Tuning a minibinder against a DUF222 protein

The target was a DUF222 domain-containing protein from Geodermatophilus, possibly a single domain of it: MDDAALRAELEAMVDEQRELMTRTGGGSLGRRPVEARREQREVFVRHADRLEQLLADGGWPTADRVGEGAARGAWLVAQHADTQLSVQRLALRLLREAVERGGAPAQQLAMLEDRVAVTEGRHQTYGTQVADVVDGHPVLWPVADPDRLDERRAAVGLEPLATHLARYLAA

The starting design was a helical minibinder of 74 residues: MPISLEELIEEAKEALDDPDEYFRFSERLFERAREIFKERTGKEVDLGSKEVGELREIVSSLFREVIREAKRRR

Structure prediction before any mutation:
């Protein structure tokens, strides 16, 4: 598949997910009506299946190949693939290689690493994932080695955790 | 001694204004959720187990109750 076709397909997935989240109320973290959750899962599963095929065929779709929006779209689809851990792990491996070559943002890798860890039931590394958000307040999924968390965050260009949390608490 | 709901609510009242305390509060909330899982099922759960999805639901329910009550009391 050429890169123009790849870009178009990834952009269509992003547009579909954006429209879905708008139509279903945009809820995060599992507090949506049952029908909305089912519809969201159906779309996320279909997109993850397709992403697996695209990744197997052509590797990670970097921004210099498909543009920033489509590249971010591939990452987003992987982030939402919670019921397809094999797709998340494939995406994680390929994204890591792309970041090592300077072809993708380190922040996306950090977030996908944490997402896979949470999906596997492990402690997260960078504190980027929450278990829920209630009235604007997040509950963080447990973090490994919390005494060195901000060192790990700084290494991938993330602000200190307390600074990040202050924005939620100020709201 | 198990962490009581009342203790979590009181901790949340302080943590809502202090990002550093908030992280510690989040960890204690997870600890209580693990205790609730054990009370309901008779089994231990940790983050490496296949029951983590049920733990996540307990966390969400507990968190909602604690945060809303803490805000109401402030």

The site centered on the target's strands and loops from A131 to P146, bordered by a helical face bearing L161, L165 and L169. From the binder's second helix, P19, Y22 and F23 lay against that face and the neighboring strand, while F30 met the target's W141 and P142. From its third helix, V52 and R56 touched the target's W141, and V59 and F63 covered the target's V139. None of these binders was made or tested, and all structures and binding effects are predictions. Every mutation was in the binder, and each mutant was built on and compared with the best design so far.

The mutant with Y22K, R56I and S60Y was expected to be a much weaker binder and was dropped. Y22 had rested on the target's P138, L165 and L169 and hydrogen-bonded to the P138 backbone, a double role that lysine would probably fill poorly. R56 had touched the target's W141, and S60 had hydrogen-bonded to its D132. The mutant could not be placed reliably, so its contacts were unknown.

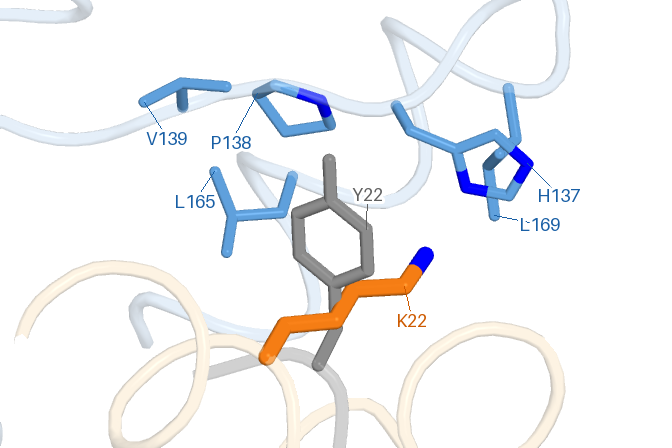
Y22K near the target's P138, L165 and L169, with the old side chain gray, the new one orange and target residues blue. Here and below, any dashes link polar atoms that lie close in one sampled model; the description keeps to bonds found in a majority of the models.

E27Q, F30A and R56K together were predicted to be harmless but no help, and the starting design stayed. Q27 settled on the target's P142 and V143 and hydrogen-bonded to the V143 backbone, where glutamate had only grazed the surface. A30 kept the target's P142 but no longer reached A131 or W141, while K56 and the binder's L55 touched W141. Gains and losses may have canceled.

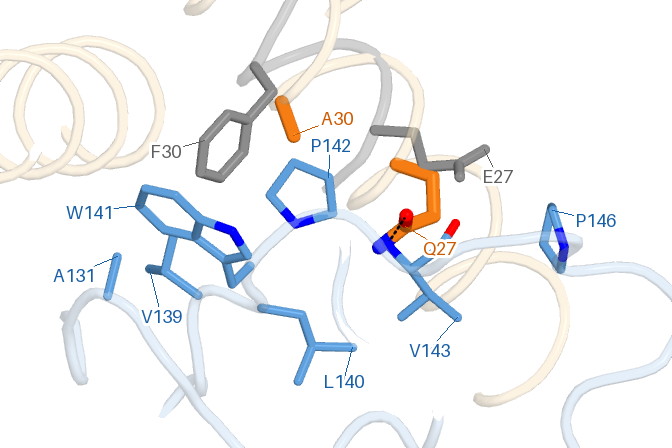
F30A and E27Q beside the target's W141, P142 and V143.

With F23Y, F30G and L47E, computed binding fell steeply, and the mutant was discarded. No dependable model of the complex emerged. F23 had sat among the target's L140, V143, P146 and L161, a nonpolar setting for a new hydroxyl. F30 and L47 had both covered the target's W141 and P142; glycine removes a ring and tends to destabilize helices, and glutamate brings a charge. Any of these could have contributed.

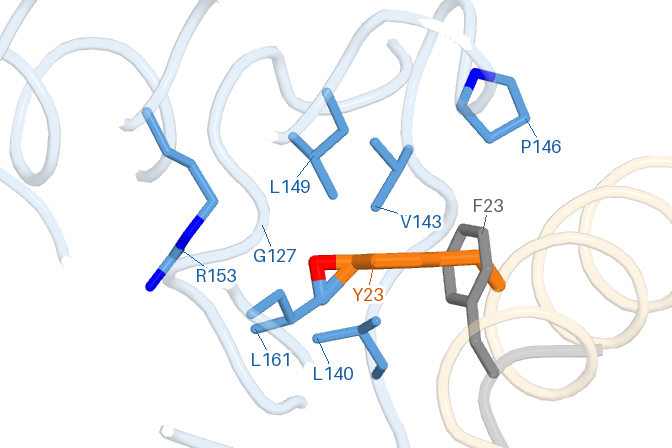
F23Y among the target's L140, V143, P146 and L161.

S26M with R56K was predicted to be helpful and became the best design so far. Serine had hardly reached the target, whereas the longer, nonpolar M26 lay on its V139 and L140. K56 stayed against the target's W141, joined by the binder's L55. The added packing may have outweighed the loss of a salt bridge from the binder's R68 to the target's D135.

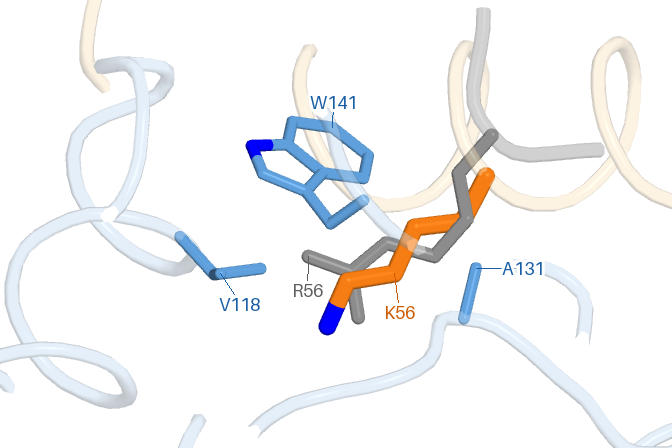
R56K beside the target's V118, A131 and W141.

E27Y and F63N gave what was expected to be a far weaker binder, which was set aside. Its position on the target was uncertain. F63 had covered the target's V134, H137 and V139, which a small, polar asparagine would probably do badly. The bulky tyrosine replaced a residue with little contact, and its share of the loss could not be separated.

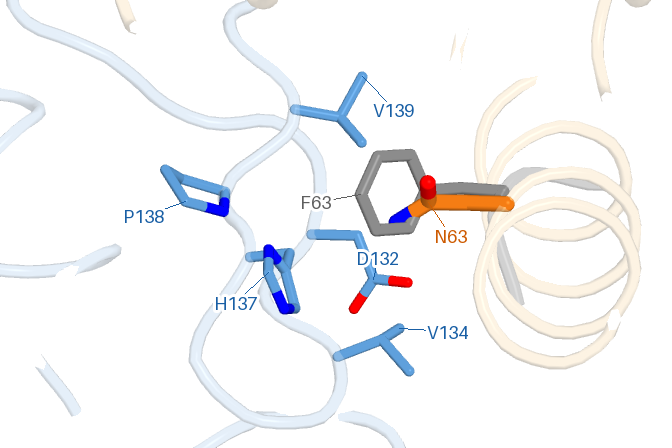
F63N near the target's V134, H137 and V139.

E27Q alone raised computed binding and was carried forward. Like the glutamate, the glutamine only brushed the target's V143 and P146, now with P142 as well, so the contacts did not explain the gain. A neutral amide may be easier than a carboxylate to hold against this largely nonpolar stretch.

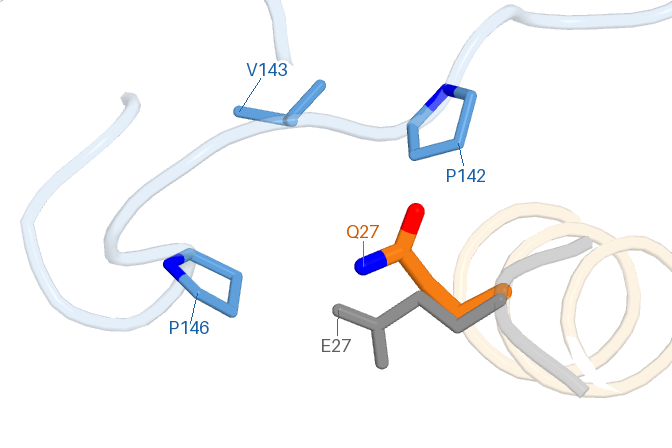
E27Q near the target's P142, V143 and P146.

The combination of Q27E, F30R, G53A and E65I was predicted to be harmful and was not kept. The restored glutamate made no lasting contact, and the reversal gave up a mutation that had helped by itself. R30 hydrogen-bonded to the target's L140 backbone and kept P142, but lost the phenylalanine's contact with W141. Positions 53 and 65 stayed clear of the target.

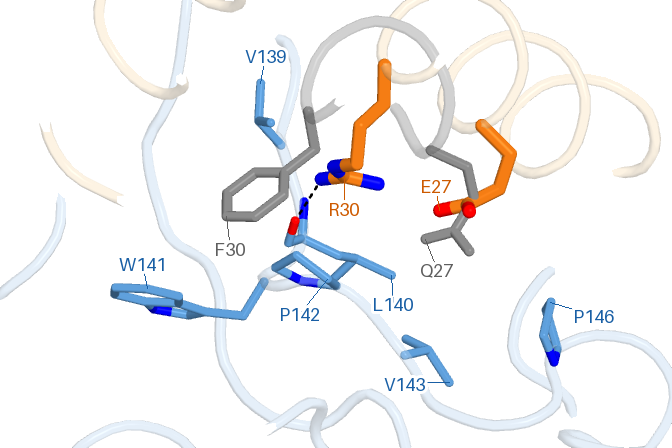
F30R and Q27E along the target's L140, W141, P142 and V143.

R73K left computed binding essentially unchanged and was not adopted. Neither side chain, near the end of the third helix, engaged the target, and the positive charge was conserved.

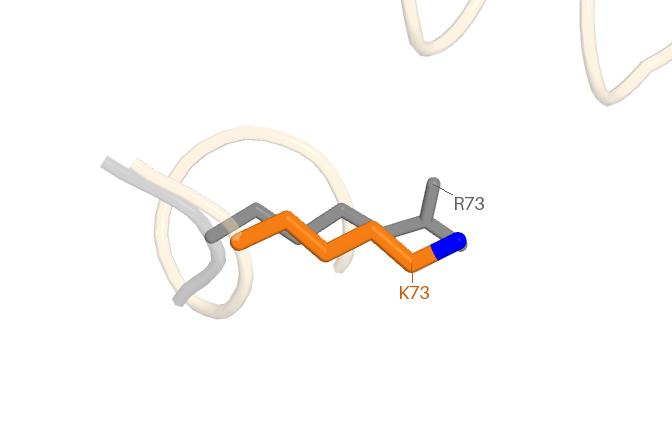
R73K, with no target residue close enough to be drawn.

The mutant bearing E21A, F30A, L47P and K56R was expected to be a stronger binder and became the best design so far. A30 gave up the target's W141 but retained P142. Meanwhile the binder's Q27 closed onto the target's P142 and V143, and its R34 hydrogen-bonded to the target's G121 backbone. R56 stayed on the target's W141 despite the like charge of R115 nearby. A21 made no contact and P47 very little. The smaller residue at position 30 may have let the helix settle closer, though no mutation was isolated.

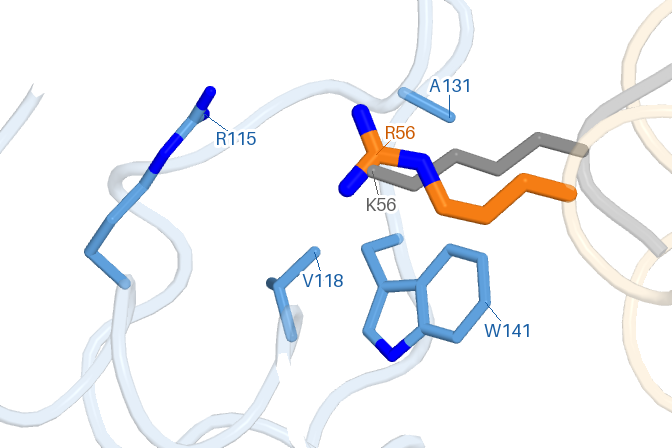
K56R near the target's R115, A131 and W141.

L16I, F23L, Q27L and G53V sent computed binding sharply down and were rejected. L23 touched the target's L161, A162 and L165 but lost L140, V143, P146 and L149, suggesting that leucine could not span the pocket as the ring had. L27 lay on the target's V143 and P146 but had no amide for the backbone hydrogen bond. I16 and V53 offered little or no contact.

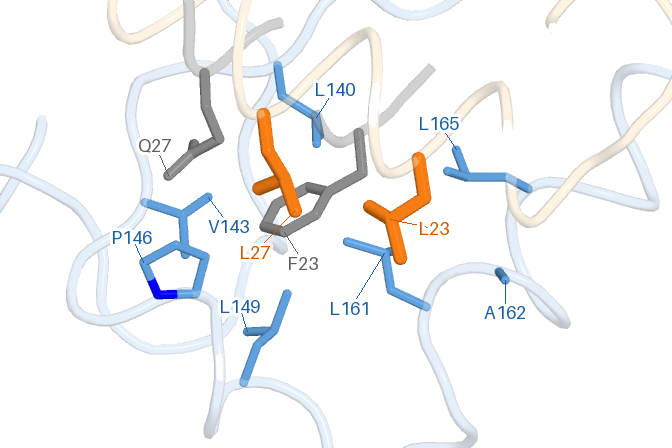
F23L and Q27L near the target's L140, V143, P146 and L161.

M26S, G53D and L55F were predicted to be helpful as a set, and gave the new best design so far. The binder shifted on the target. D53 formed a salt bridge with the target's R37, where glycine had made no contact, and F55 set an aromatic ring against the target's W141. The binder's Q27 gained a hydrogen bond to the W141 backbone. S26 surrendered the methionine's packing on the target's V139 and L140, which was apparently dispensable in this arrangement.

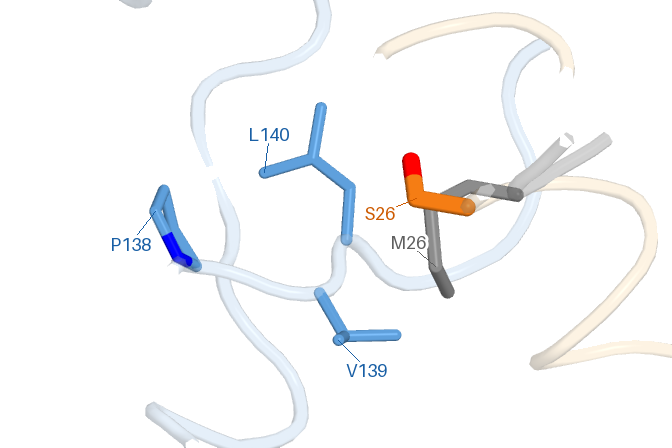
M26S beside the target's P138, V139 and L140.

D46E, F55Y, S60Q and R64K were expected to make a weaker binder and were left behind. Q60 gained a hydrogen bond to the target's D132, and Y55 still met its W141. However, K64 lacked the arginine's salt bridge to the target's D135, and E46 drew back from its T119. The binder's P47 also lost the target's D82 and R115, and D53 its packing on R37. These losses probably outweighed the new bond.

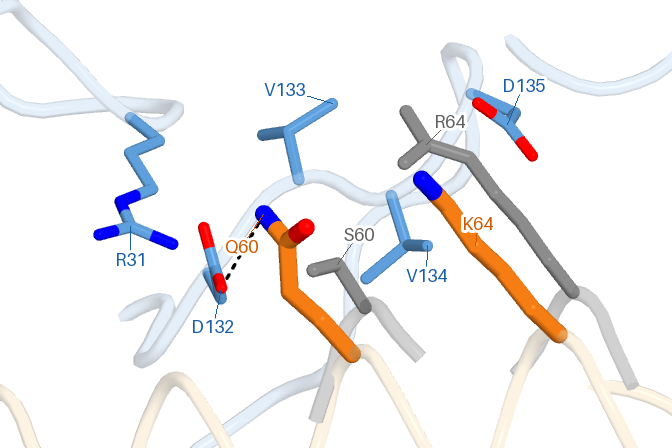
S60Q and R64K near the target's D132, V134 and D135.

A15S, R34S, S49L and V52P were predicted to be very harmful and were not retained. None of the new residues held a contact. R34 had leaned on the target's P142 and V52 on its W141, while A15 and S49 had been peripheral. Proline near the start of the third helix may have disturbed the preceding loop, where the binder's D46 and P47 also lost contacts.

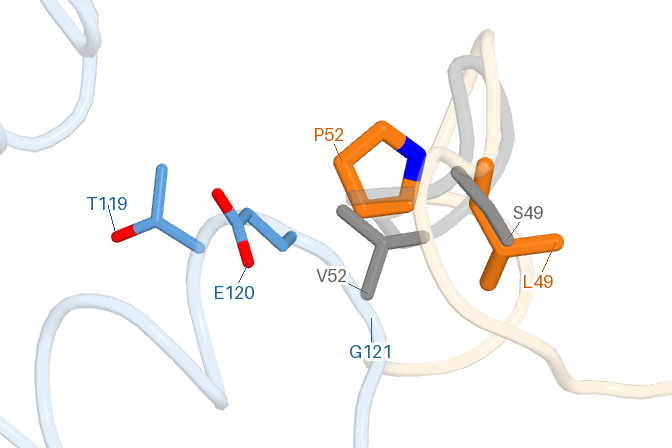
S49L and V52P near the target's T119, E120 and G121, with the old binder laid onto the new pose.

For P19R, F23Y, F55M and R56E, computed binding dropped greatly, and the best design so far stood. R19 kept only the target's A166, where proline had also touched A162 and L169. Y23 met the target's L161 and L165 but lost L140, V143, P146 and L149, possibly because the hydroxyl was unwelcome in the pocket. M55 remained on the target's W141. E56 lost the arginine's hydrogen bond to the target's A131 backbone and its packing on L29 and D132.

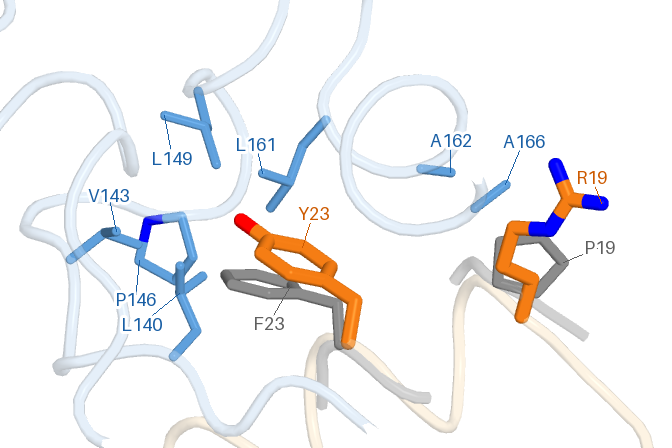
F23Y and P19R near the target's L140, V143, L161 and A166.

The mutant with D20A, Q27R, S49L and S60L was expected to be a much weaker binder and was discarded. R27 reached the target's P146 but lost the hydrogen bonds to the W141 and V143 backbone. L60 traded the target's V134 for A131, D132 and V139, while A20 and L49 made no steady contact. The binder shifted, perhaps because it had lost the glutamine anchor or had to accommodate the leucine at position 60.

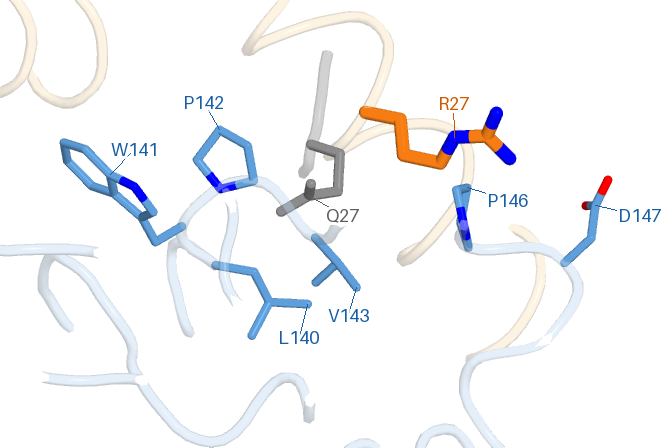
Q27R near the target's W141, V143 and P146.

The best design overall carried E21A, E27Q, F30A, L47P, G53D and L55F, with positions 26 and 56 back at their original residues. It was predicted to bind far more strongly than the start, with a confidently modelled interface: MPISLEELIEEAKEALDDPDAYFRFSQRLAERAREIFKERTGKEVDPGSKEVDEFREIVSSLFREVIREAKRRR

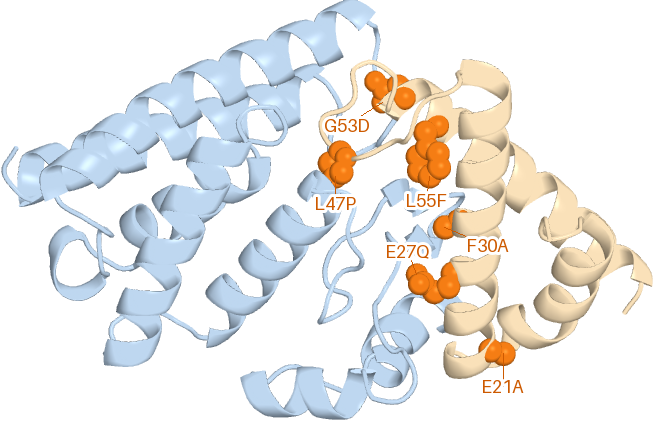
The final complex, with the target pale blue, the binder pale orange and side chains that differ from the start as orange spheres.

The predictions favored a binder that covered the target's nonpolar surface and hydrogen-bonded to its exposed backbone. The binder's F23 filled the pocket by the target's L140, V143 and L161, P19 and Y22 lay by the target's L169, and V59 and F63 covered its V139. Neutral glutamine at binder position 27 was the one gain shown in isolation. The binder's P47, V52 and F55 surrounded the target's W141, while alanine sufficed at position 30. At the edges, the predictions favored the binder's D53 opposite the target's R37, R56 by its A131 backbone and R64 opposite its D135.

They disfavored mutants that replaced the binder's Y22, F23 or F63, enlarged S60, put proline at 52, or put a charged or bulky hydrophobic residue at 27. Most of these changes came in groups, so their individual costs remain inferences.